User: What chemical problem does this site on a bacterial NUDIX domain-containing protein pose for a 92-residue minibinder?

Target: MPISPHIRALREHIGTRLLLLPSAAALVRDGDGRLLLVRHAELGVWGLPGGAIEPDEQPEEAAVRETEEESGLQVEIVRLLGVFGGPEYRITYRNGDKTAYVPIVYEARVVGGAPRPDGLETSEVAWHAPSTVATLPLTPLSRAVLDQVL

Starting binder: MKKESEFDELIQAVVEKGAPLFIYEHKPKGGEQVLVLQFEANYPAEKAKEIVKELEEENPDYEVVKEKLTKYQSDKEEFTVFEASFRKKEKN

Computed backbone of the complex, before any changes:
């Protein structure tokens, strides 16, 4: 999935310079304690559903929206798990873009929808037991978040 | 006022190689700050090792401190991920 129009417009002005970016993510649990993860289509790694918060969007709204877009599942927020940041949340992408993320992470539960990848940036949606998550290749951001909240 | 990473020169060199990977900094518990290159799933380990070797040779202020090829298993498939960690050499 291409970057949001807001971020694209910023990049046209600042190039690859470090961008400090709020994001929202959801830790969605099922009744058995399994976690919802989505698989990144290009790099073949897993992560929490989530993404950049859009202008005029509340962080909770972003977590819900990104979860539905990436996984097909409609969720409601249960509680805030934490706000994260720092060197472990700075990523440089292969094109040179540097982003320092501030993820706002919520616990959420399913209220509707059905698991379905978005067909663009996510190729797989699945529930994973917490013990299985330790064996998955994770995006760096999701690894950093999960190390804090699990 | 403006903070620069001790890895900025290496990051630029990695970007110029153009390999499909994530670049991030990490401080293992009880260890030094490192720059981690996480190659895409199933990227050939021999090609990744060649890129890492070139980076180390071309950037003498840095050295590789860890290389790891990890095999992962899901219900449907297995895949591998190669990672390499660099540290900046101490001046004194």

Expert: The site mixes exposed backbone and nonpolar patches with arginines and glutamates, so a binder has to cover greasy surface while satisfying nearby polar groups. All structures and binding outcomes here are computed, not measured.

User: Does the I11H variant hold the target more tightly?

Expert: Seemingly not; its predicted grip loosens. Ile11, in the binder's first helix, rests against target Thr92. With the more polar histidine, the binder cannot be placed reliably. The start remains the reference, the best design so far, on which each trial builds.

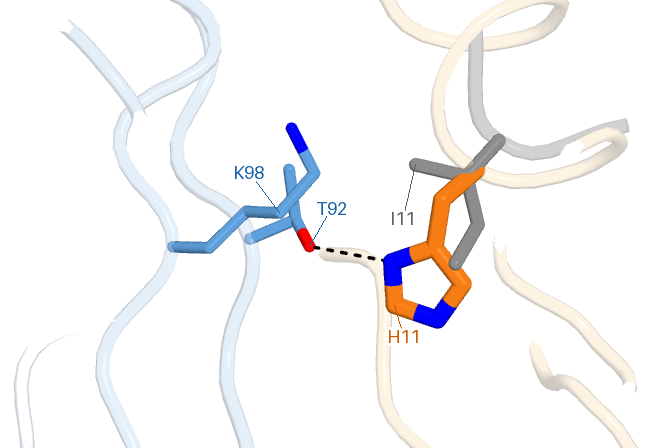
I11H beside target Thr92 and Lys98, with the old side chain gray, the new one orange and target residues blue. In every panel, a dashed line is a polar contact in that particular model; the description keeps to bonds found in a majority of the models.

User: Is F22Q an upgrade?

Expert: Yes, a large predicted upgrade, and the new reference. In the binder's first strand, Phe22 touches target Leu43, Val45, Tyr93, Thr139 and Pro140; glutamine touches Leu43, Ile91 and Pro140. Elsewhere, binder Gly18 gains a backbone hydrogen bond to target Arg94 and binder His26 bonds to target Arg143, while losses include binder Glu77's salt bridge to target Arg39. Removing the bulky ring may let the binder settle better.

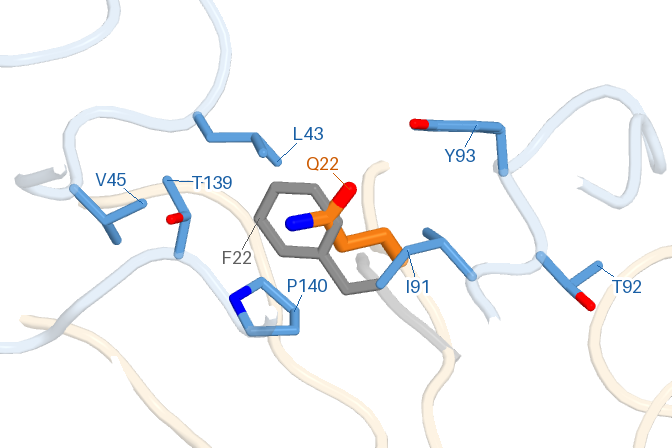
F22Q among target Leu43, Val45, Ile91, Tyr93 and Pro140.

User: Would D75E be preferred over the reference?

Expert: No; neither is predicted to bind better, so the reference stays. The binder's loop residue Asp75 grazes target Glu124. The longer glutamate brings like charges close, and binder Ser74 loses its hydrogen bond to that target residue, apparently at little cost.

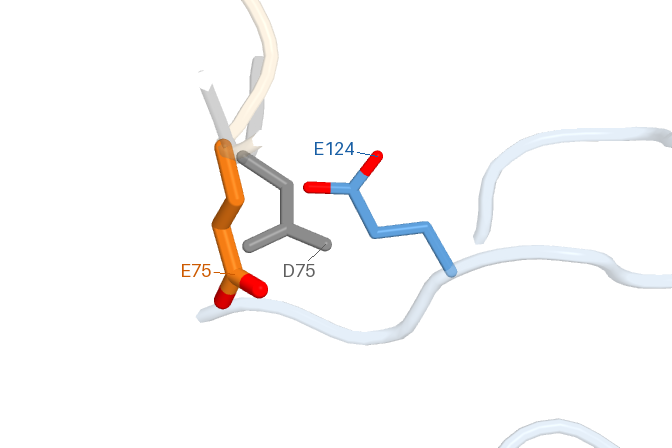
D75E beside target Glu124.

User: Is the variant with V15A and L21R a poorer binder?

Expert: Yes, it is predicted to be far poorer. The binder's helical Val15 lies against target Gly96, and its first-strand Leu21 skims target Tyr93 and Arg94. The variant has no dependable placement, and the effects of trimming one side chain and charging the other cannot be separated.

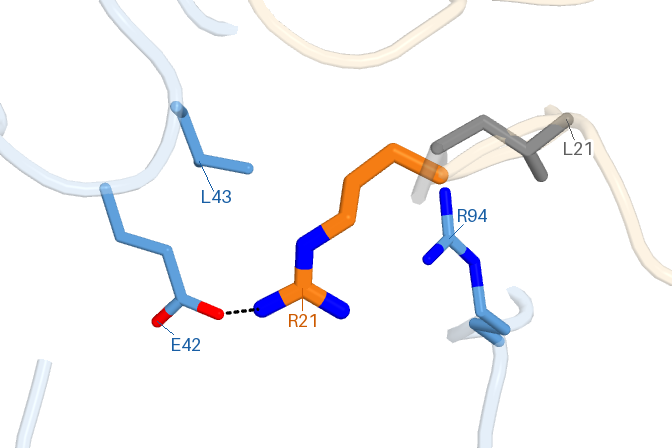
L21R near target Glu42, Leu43 and Arg94.

User: Does K27N raise, lower or preserve binding?

Expert: It lowers predicted binding sharply. Binder Lys27, in a loop, makes a backbone hydrogen bond to target Glu88. Asparagine could in principle do likewise, yet the modelled complex becomes uncertain; that contact does not explain the drop.

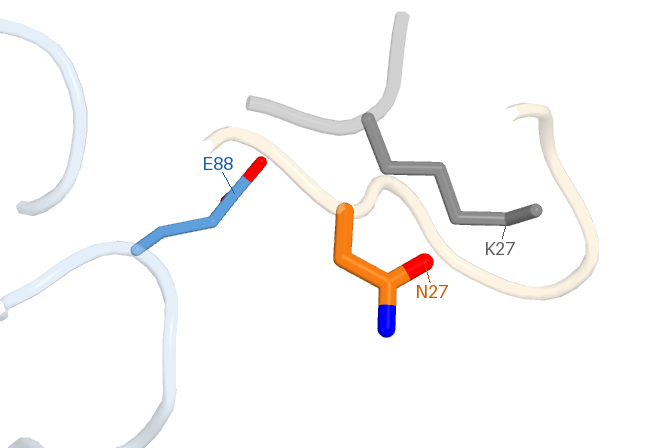
K27N near target Glu88, with the variant overlaid on the earlier design's pose.

User: Is E40K worse at binding than the reference?

Expert: Yes, it is computed to be worse. The binder's loop residue Glu40 leans on target Leu43, and lysine adds contact with target Glu42. Opposite charges look attractive, but binder Gln22 parts from target Ile91, and binder Tyr24 and His26 lose contacts with target Arg143. Those losses may outweigh any local gain.

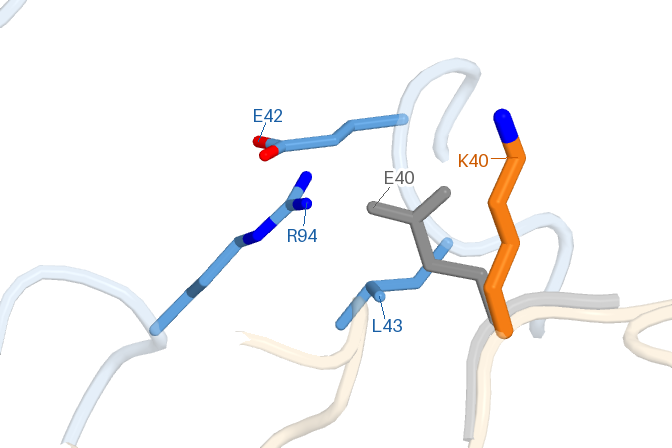
E40K near target Glu42, Leu43 and Arg94.

User: Does Y24E give a tighter hold?

Expert: Seemingly not; the modelled grip loosens greatly. Tyr24, in the binder's first strand, sits against target Pro140 and Arg143. Glutamate leaves no trustworthy bound arrangement, suggesting that a negative charge near arginine cannot replace the ring's broad surface.

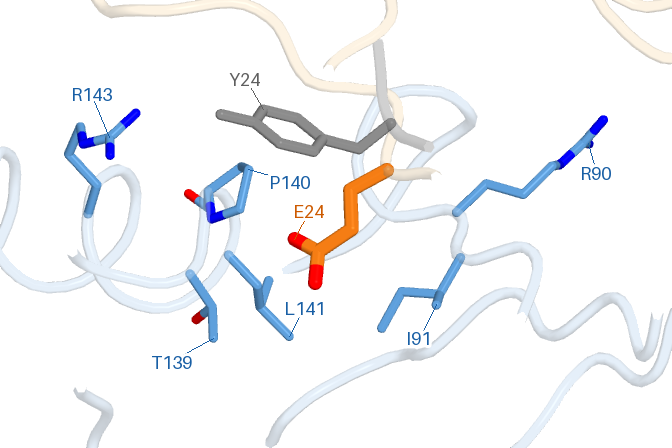
Y24E near target Ile91, Pro140 and Arg143.

User: Is I23L an upgrade?

Expert: No, a steep predicted downgrade. Either residue in this first-strand position touches target Thr92 and pairs with its backbone. However, binder Gln22 loses target Ile91, and binder Tyr72 loses its hydrogen bond to target Gly44. Isoleucine branches close to the backbone, which suits strands and may keep this one aligned.

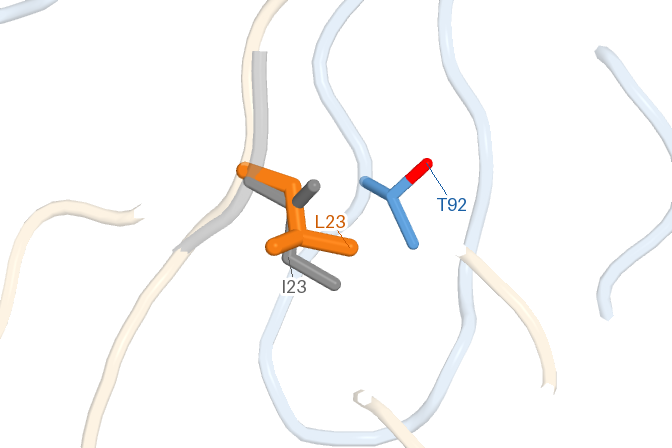
I23L beside target Thr92.

User: Would K2W with I23H be preferred for engaging the target?

Expert: No, the reference is expected to bind far better. The binder's loop residue Lys2 sits near the like charge of target Arg90, while binder Ile23 pairs with target Thr92. With both replaced, no convincing complex emerges. Losing isoleucine is a plausible cause, but this trial does not isolate it.

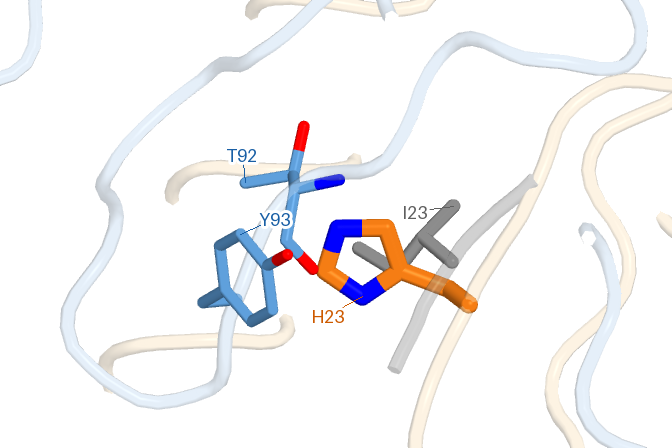
I23H beside target Thr92 and Tyr93.

User: Is H26Y a poorer binder than the reference?

Expert: Yes, poorer by prediction. His26, in the binder's first strand, hydrogen bonds to target Glu88 and Arg143. Tyrosine only brushes target Glu88 and Asp147, probably because its longer side chain cannot reproduce histidine's bonding geometry.

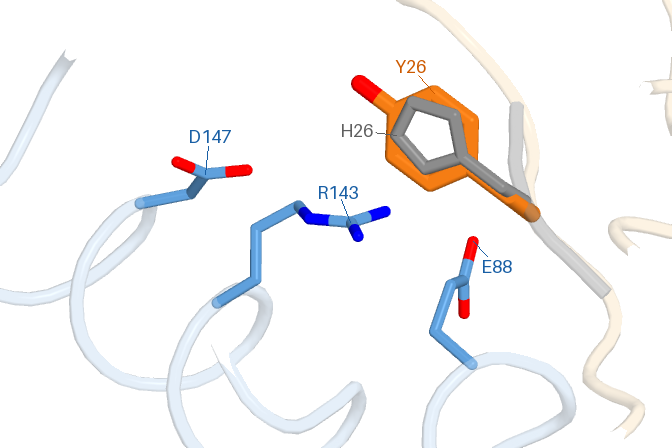
H26Y near target Glu88, Arg143 and Asp147.

User: Does A41D raise, lower or preserve binding?

Expert: It lowers computed binding greatly. The binder's loop residue Ala41 pairs with the backbone of target Leu43 and touches target Gly44. Aspartate keeps these contacts and adds a salt bridge to target Arg39, so the contacts do not explain the result. Stripping water from a carboxylate may cost more than the bridge returns.

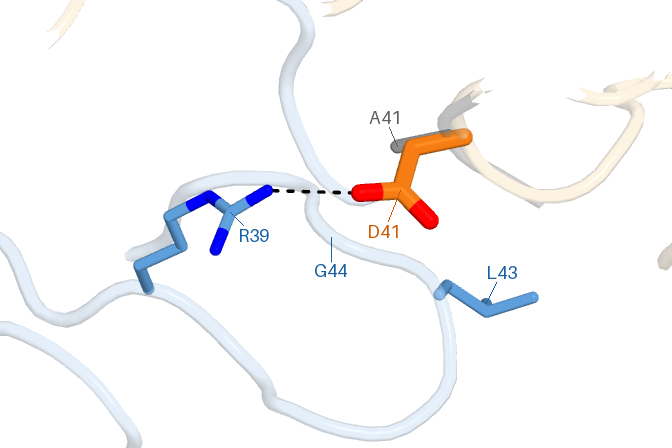
A41D near target Arg39, Leu43 and Gly44.

User: Is the variant with P20K and E25D worse at binding?

Expert: Yes, far worse in the prediction. The binder's loop residue Pro20 grazes target Arg94, and its first-strand Glu25 lightly meets target Pro87, Glu88, Arg90 and Arg143. The variant's position is unresolved. Lysine beside arginine, or aspartate's poor fit to strands, could each contribute.

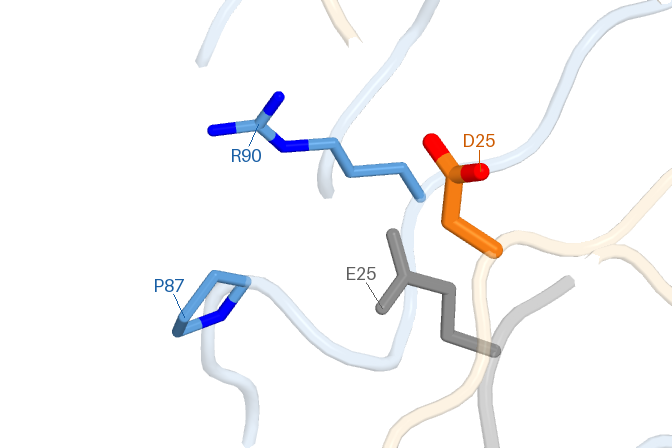
E25D near target Pro87 and Arg90.

User: Does G18D with F79V hold on more tightly?

Expert: Seemingly yes; predicted binding improves, and both edits join the reference. In a binder loop, Asp18 keeps glycine's backbone hydrogen bond to target Arg94 and adds a salt bridge, while binder Ala19 and Pro20 also engage that arginine. In the binder's fourth strand, Phe79 rests on target Arg39, which valine hardly reaches. Charge pairing is an appealing explanation, but neither edit is tested alone.

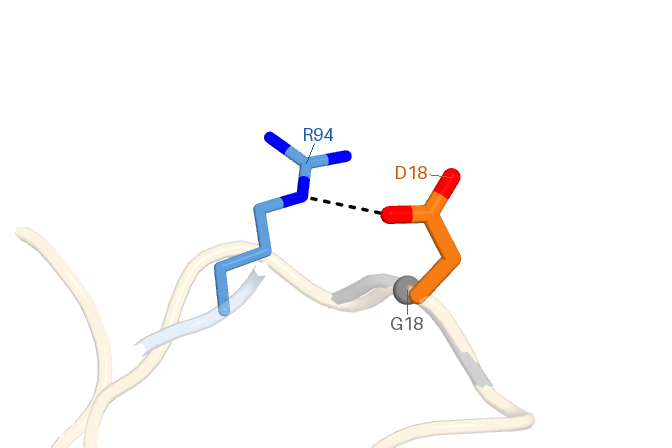
G18D beside target Arg94.

User: Is Q33L an upgrade?

Expert: No, more of a predicted sidegrade, and it is not kept. The binder's loop residue Gln33 only skims target Pro87, and leucine finds no lasting partner, so little seems to be gained or lost.

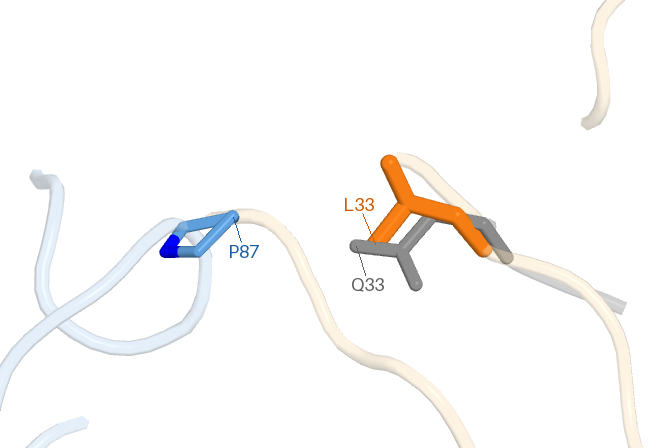
Q33L near target Pro87.

User: Would V36L be preferred over the reference?

Expert: Yes, it is predicted to bind better and becomes the reference. Val36, in the binder's second strand, has no consistent partner, whereas leucine reaches target Pro140, plausibly filling a nonpolar gap. Binder Gln22 and Tyr24 gain contact with target Tyr93 and Ile91 respectively, although binder His26 and Lys27 give up earlier hydrogen bonds to target Glu88.

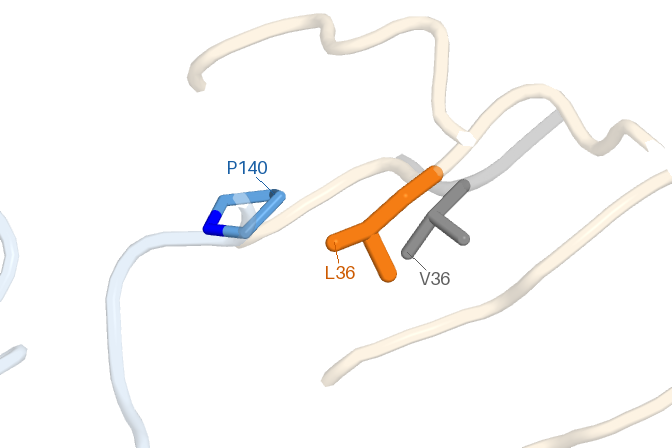
V36L beside target Pro140.

User: Is Q22I a poorer binder?

Expert: No, it is modelled as equivalent, and glutamine stays. Gln22, in the binder's first strand, touches target Leu43, Ile91 and Tyr93; isoleucine retains Leu43 and Tyr93. This suggests that being smaller than phenylalanine matters more here than being polar.

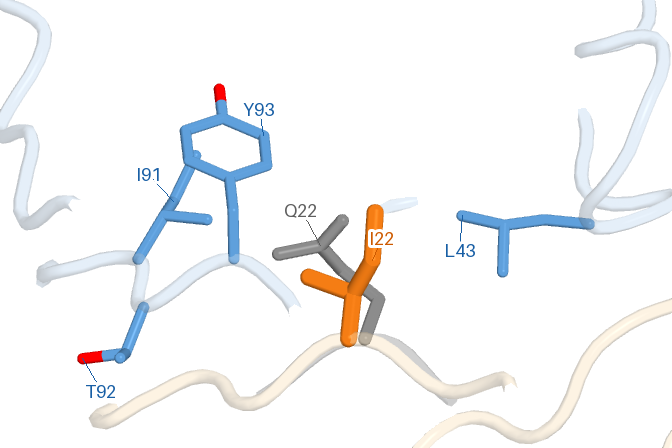
Q22I among target Leu43, Ile91, Thr92 and Tyr93.

User: Which design ranks highest overall?

Expert: The one carrying G18D, F22Q, V36L and F79V, which is predicted to bind far better than the start, with a confidently modelled interface.

Its sequence: MKKESEFDELIQAVVEKDAPLQIYEHKPKGGEQVLLLQFEANYPAEKAKEIVKELEEENPDYEVVKEKLTKYQSDKEEVTVFEASFRKKEKN

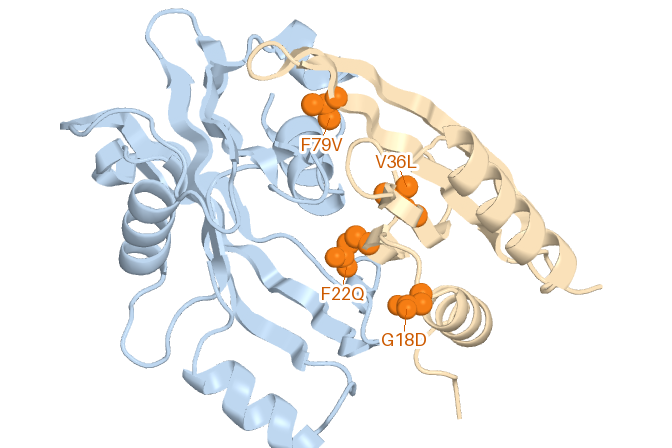
The whole final complex, with the target pale blue, the binder pale orange and side chains that differ from the start as orange spheres.

User: What does this target want from a binder?

Expert: The predictions favor a binder strand whose Ile23, Glu25 and His26 pair with the backbone of target Thr92, Arg90 and Glu88. Along that strand, they favor a medium-sized residue at 22, isoleucine at 23, tyrosine at 24 and histidine at 26. Around it, binder Leu36 covers target Pro140, and binder Tyr72, never varied, lies against target Trp46 and Pro137. Binder Asp18 complements target Arg94, though its support comes only together with Val79.

The predictions also favor keeping the binder's Ile11, Lys27 and small Ala41. They disfavor phenylalanine at binder position 22, even the mild switch to leucine at 23, and an acid at 24 or 41 or lysine at 40, however inviting the nearby opposite charge on the target looks.